Substitutions in an antibody Fv designed against THEM4

The target was acyl-coenzyme A thioesterase THEM4: METADRDKYGFCFACGKKNPIGLKLDFRFEDEKARAEFTPGPYHESWNGVFHGGLLAVCLDEAFGYVLYFQGLKGMTARMEMRIRKTVRTGQKILLTGEVRKRTRKIVETYARAEFEDGTLAAEATAAMYLADRDSPKSSD

The starting Fv, numbered sequentially along each chain, was: VH: QVQLVQSGAEVKKPGASVKVSCKASGYTLTDYNMSWVRQAPGQGLEWMGVIFKHGLTRYAQKLQGRVTMTTDTSTSTAYMELRSLRSDDTAVYYCARQQYDAMAVWGQGTTVTVSS VL: DIQMTQSPSSLSASVGDRVTITCRASEDVYDLLSWYQQKPGKAPKLLIYASDDLYTGVPSRFSGSGSGTDFTLTISSLQPEDFATYYCQQSQKRSTFGQGTKLEIK

All structures were computed, and the effect of each sequence change was inferred from those predictions rather than measured.

The first design carried light Y30W, in CDR-L1, where the tyrosine lay against target K102. This binder was predicted to bind far more weakly than the starting sequence, which remained the working design. No reliable binding arrangement emerged, so the bulkier indole may not have fitted beside the lysine.

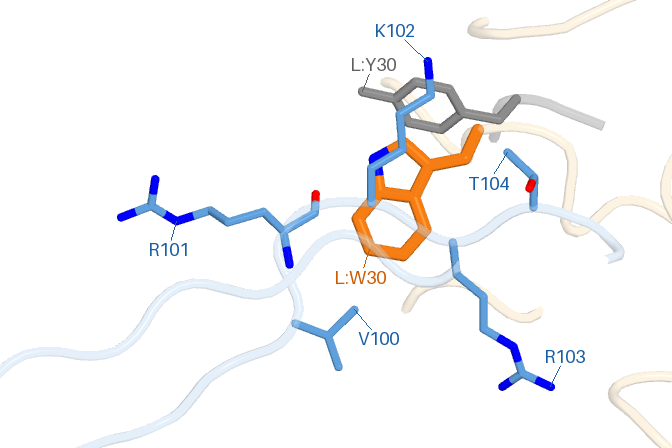
Light Y30W near target K102, R103 and T104, with the old side chain gray, the new one orange and the target blue. Each close-up shows one of several predicted models, with close polar atoms joined by dashes; some don't hold up in repeat predictions, and the text doesn't count them.

Light R94Y replaced a CDR-L3 arginine that only grazed target E32. Compared with the working design, it produced looser predicted binding and was dropped. The tyrosine also just brushed E32, while several heavy-chain contacts rearranged, with heavy H54 losing its hydrogen bond to target Y69. Removing a positive charge near E32 may have mattered, but the contacts gave no clear explanation.

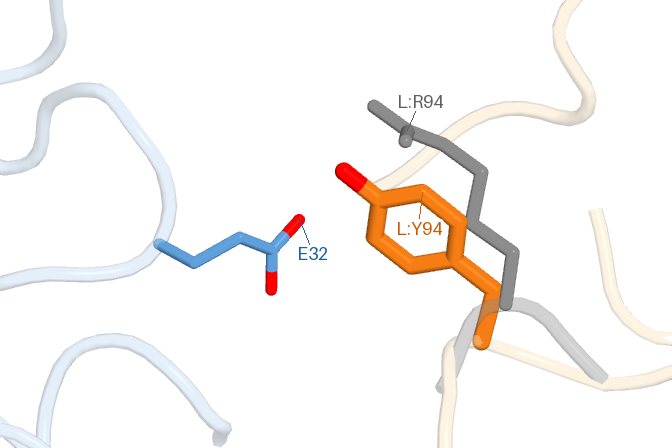
Light R94Y and target E32, with the old binder laid onto the new pose.

Heavy R97L changed a CDR-H3 arginine that formed a salt bridge with target D141. Taken on its own, it appeared to strongly disfavor binding in the model and was discarded. The complex could not be placed with confidence. Leucine cannot pair with a carboxylate, which suggested that the salt bridge was an important anchor.

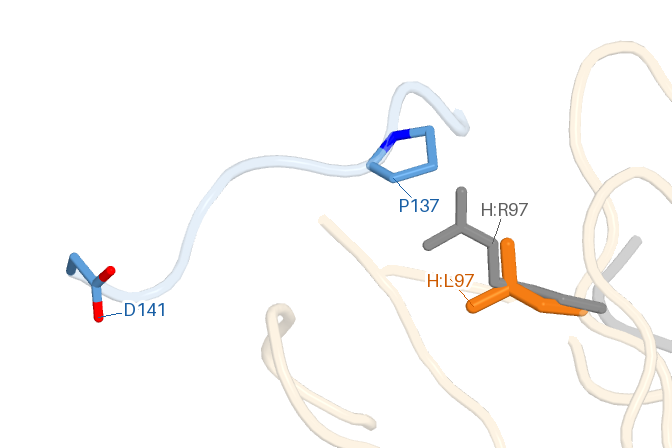
Heavy R97L with target P137 and D141.

Heavy Y32V, in CDR-H1, replaced a tyrosine hydrogen-bonded to the same target D141. With the working design as the baseline, it lowered predicted affinity and was not kept. Valine made no consistent contact, the binder shifted, and heavy Y100 lost its contacts with target L73, T104 and R105. The large ring may have helped keep the heavy chain seated.

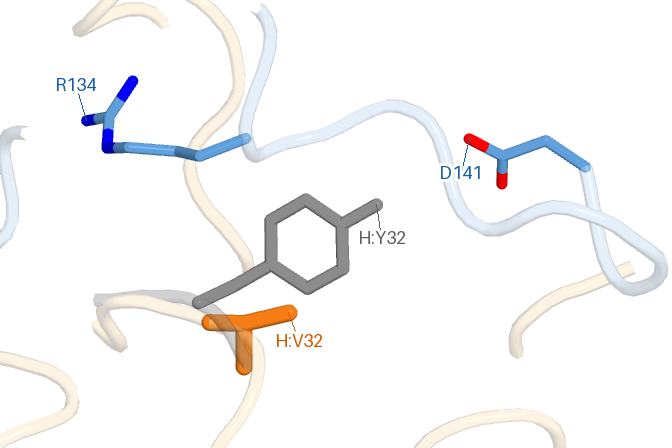
Heavy Y32V with target R134 and D141.

Light D53K reversed the charge of a CDR-L2 aspartate that formed salt bridges with target R105 and K138. Incorporating it was expected to reduce affinity sharply, so D53 stayed. The variant had no dependable modelled position on the target. A lysine facing two basic residues probably turned attraction into repulsion.

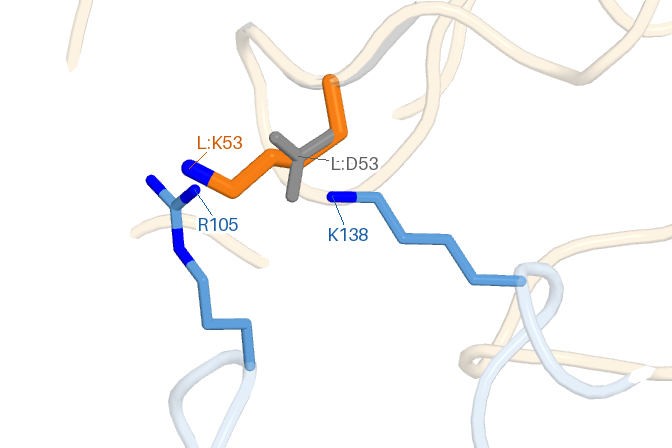
Light D53K with target R105 and K138, the variant laid onto the earlier design's pose.

Heavy H54R altered a CDR-H2 histidine that rested on target Y69 and hydrogen-bonded to it. By the prediction, it probably left the binder holding the target about as tightly, and the working design was unchanged. Arginine still lay against Y69 but made no hydrogen bond, and the bond from heavy Y32 to target D141 also disappeared. Packing against Y69 seemed to be enough here.

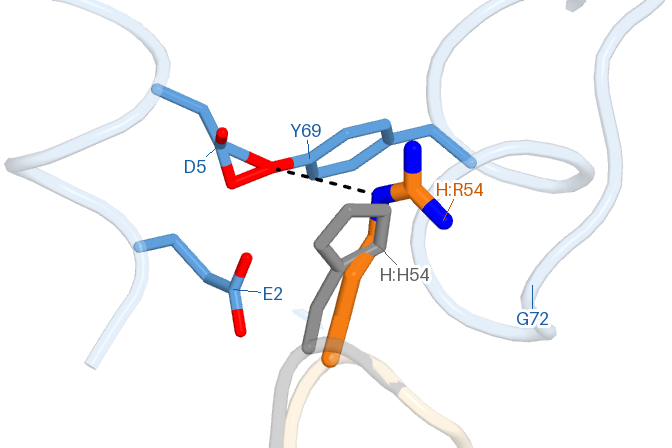
Heavy H54R with target E2, D5, Y69 and G72.

The next design carried light D31Q, in CDR-L1. The aspartate sat against target T104 and R105, engaging R105 through both a salt bridge and a hydrogen bond to its backbone. This binder was predicted to bind far more weakly and was set aside. It yielded no trustworthy complex. Glutamine is longer and uncharged, so it would have lost the salt bridge and perhaps the geometry for the backbone bond.

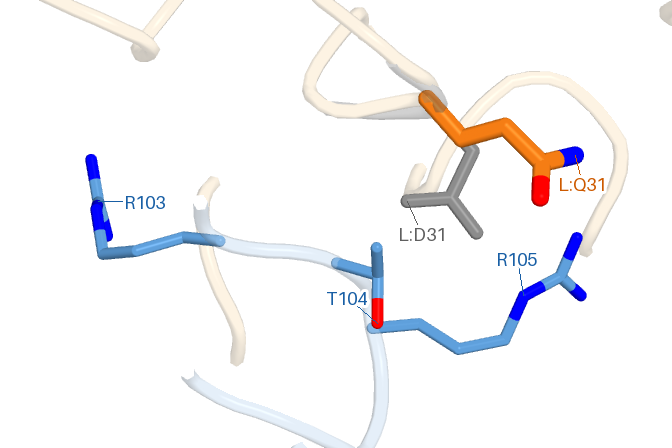
Light D31Q with target R103, T104 and R105, the variant laid onto the earlier design's pose.

Heavy Y100R replaced a CDR-H3 tyrosine that touched target L73, R103, T104, R105, L131 and D135 and hydrogen-bonded to the backbones of T104 and D135. It produced tighter predicted binding and became the working design. The arginine lay along L131 and hydrogen-bonded to the backbones of target R105 and A132. Elsewhere, heavy F52 picked up target F70, and heavy H54 bonded to target D5. A guanidinium group is well suited to bridging backbone carbonyls, which may have outweighed the ring's broader packing.

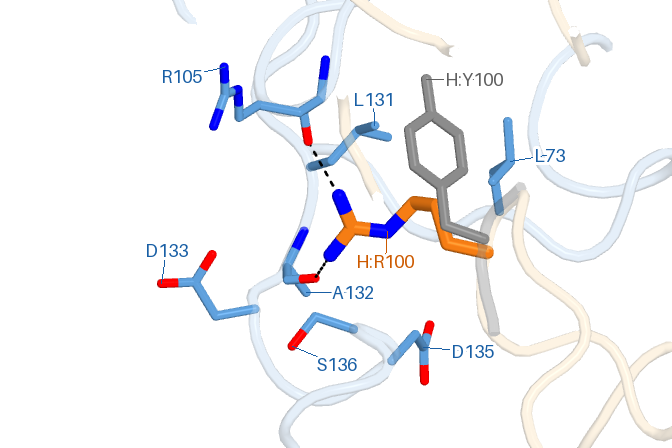
Heavy Y100R with target L73, R105, L131, A132 and D135.

Heavy T30G removed a CDR-H1 side chain that had no lasting contact with the target. On its own, it appeared roughly binding-neutral in the model and was not carried forward. Glycine made no steady contact either. The bond between heavy H54 and target D5 vanished, which suggested that it contributed little.

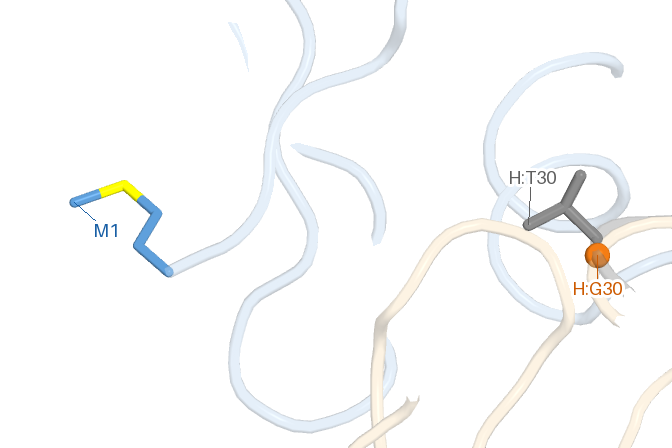
Heavy T30G and target M1.

Heavy L56A shortened a CDR-H2 leucine that rested on target F29 and F70. Against the Y100R baseline, it raised predicted affinity and joined the working design. Alanine touched target E2 and F29, while hydrogen bonds from heavy N33 to the target Q71 backbone and from heavy H54 to target D5 were lost. These contacts did not explain the gain, though a smaller side chain may have eased crowding against the aromatic rings.

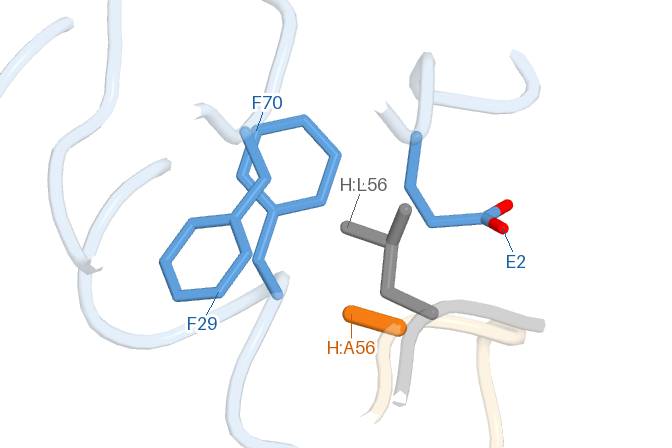
Heavy L56A with target E2, F29 and F70.

Light L32W enlarged a CDR-L1 leucine that sat against target R103 and T104. Incorporating it was expected to reduce affinity greatly, and the leucine was retained. Tryptophan kept both contacts, added hydrogen bonds to their backbones and reached target L131, but light A50 no longer packed against target R105. The extra contacts were no guide to the outcome, and the large ring may have disturbed the light chain's fit around R105.

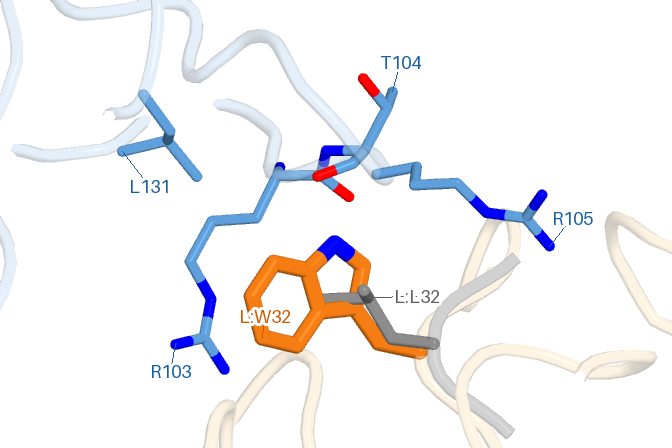
Light L32W with target R103, T104, R105 and L131.

Heavy F52W changed a CDR-H2 phenylalanine lying against target F70 and Q71. It probably left the binder gripping the target more tightly, as modelled, and was added to the working design. Tryptophan kept those contacts, extended to target F29 and hydrogen-bonded to the Q71 backbone, although heavy R58 lost its own bond to Q71. The indole likely suited this patch because it offers both a wider aromatic face and an NH donor.

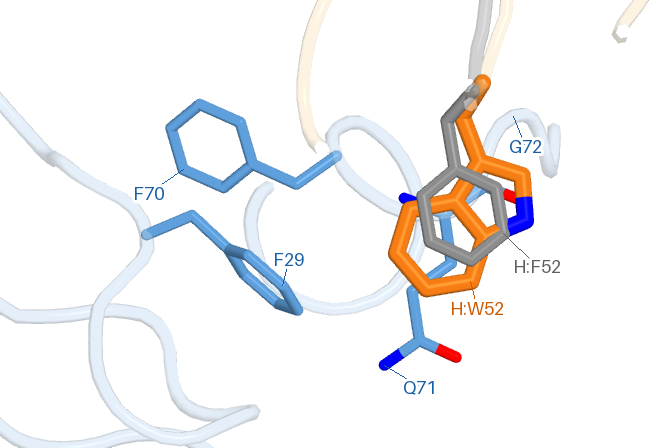
Heavy F52W with target F29, F70, Q71 and G72.

Another design carried heavy Y32F, removing the hydroxyl from the tyrosine that packed against and hydrogen-bonded to target D141. This binder was predicted to bind about as strongly as the working design, which kept Y32. Phenylalanine only skimmed D141. Taken with the valine result, this suggested that the ring mattered more than the hydrogen bond.

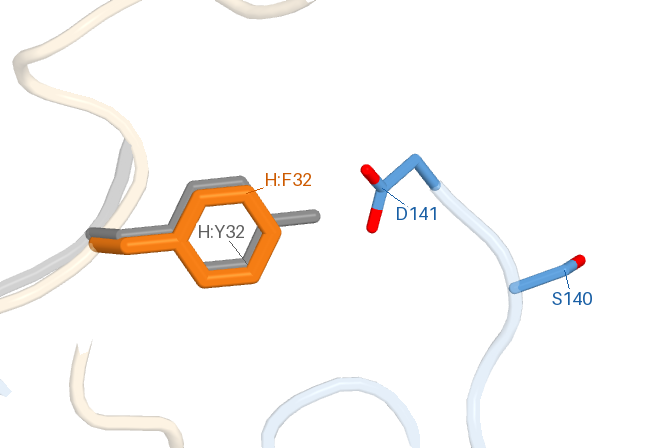
Heavy Y32F with target S140 and D141.

Heavy D101N neutralized a CDR-H3 aspartate that formed a salt bridge with target R103. It produced looser predicted binding than the working design and was dropped. Asparagine still hydrogen-bonded to R103, and heavy R100 gained packing against target D135. Because the two side chains are nearly the same shape, the missing charge was the likely cause.

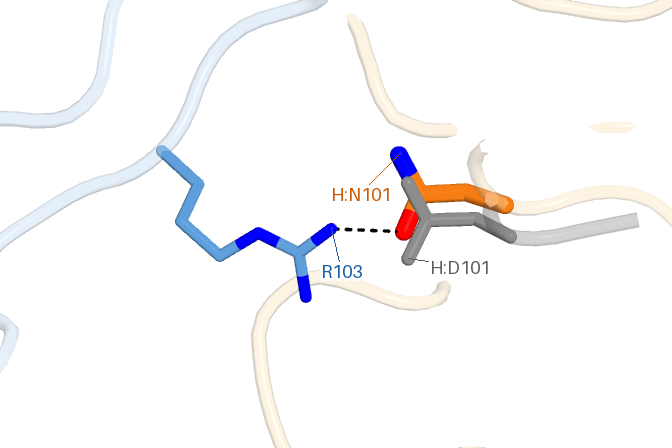
Heavy D101N and target R103.

Light L54R replaced a CDR-L2 leucine with no regular target contact. Taken alone, it appeared about binding-neutral in the prediction and was not adopted. The arginine came only fleetingly near target K138, so its charge was probably too peripheral to matter.

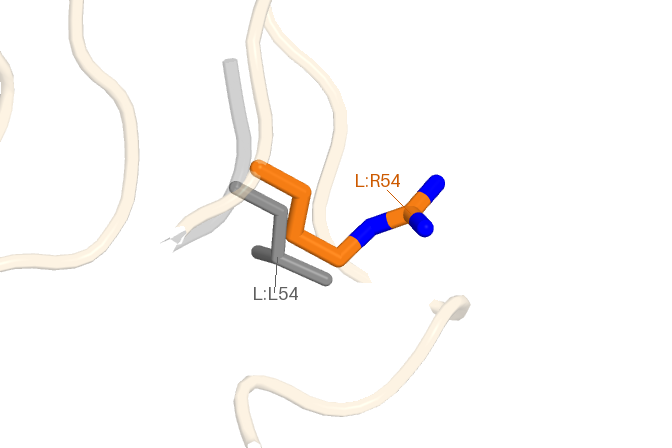
Light L54R, with no target residue close enough to be drawn.

The best design overall combined heavy Y100R/L56A/F52W with the original light chain. It had a confidently modelled interface and was predicted to bind far more strongly than the starting Fv.

Its sequence was: VH: QVQLVQSGAEVKKPGASVKVSCKASGYTLTDYNMSWVRQAPGQGLEWMGVIWKHGATRYAQKLQGRVTMTTDTSTSTAYMELRSLRSDDTAVYYCARQQRDAMAVWGQGTTVTVSS VL: DIQMTQSPSSLSASVGDRVTITCRASEDVYDLLSWYQQKPGKAPKLLIYASDDLYTGVPSRFSGSGSGTDFTLTISSLQPEDFATYYCQQSQKRSTFGQGTKLEIK

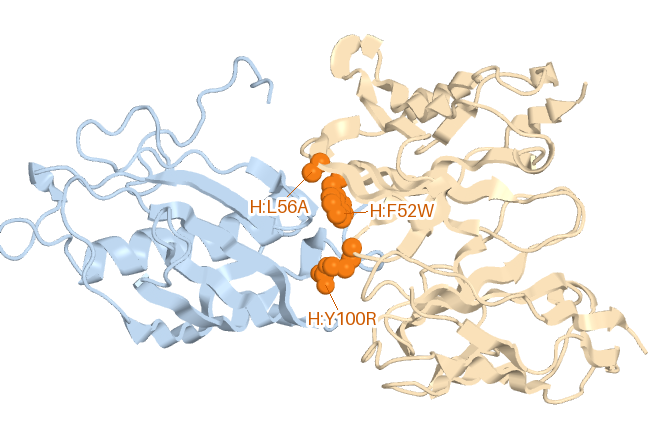
The whole final complex, with the target pale blue, the binder pale orange and the side chains that differ from the start as orange spheres.

The predictions favored a binder that matched this target's charges: aspartates at light 31 and 53 facing target R105, an aspartate at heavy 101 facing target R103, and an arginine at heavy 97 facing target D141. They also favored arginine at heavy 100, reaching the target backbone at R105 and A132, and an aromatic ring at heavy 32. Against the target patch of F29, F70 and Q71, they preferred tryptophan at heavy 52 with a small alanine at heavy 56.

The changes to avoid, by the same predictions, were neutralizing or reversing those paired charges, putting tryptophan at light 30 or 32 beside target K102 to T104, shrinking heavy 32 to valine, and exchanging light R94 for tyrosine. Heavy 30, heavy 54 and light 54 each tolerated the substitution tried, without a predicted gain.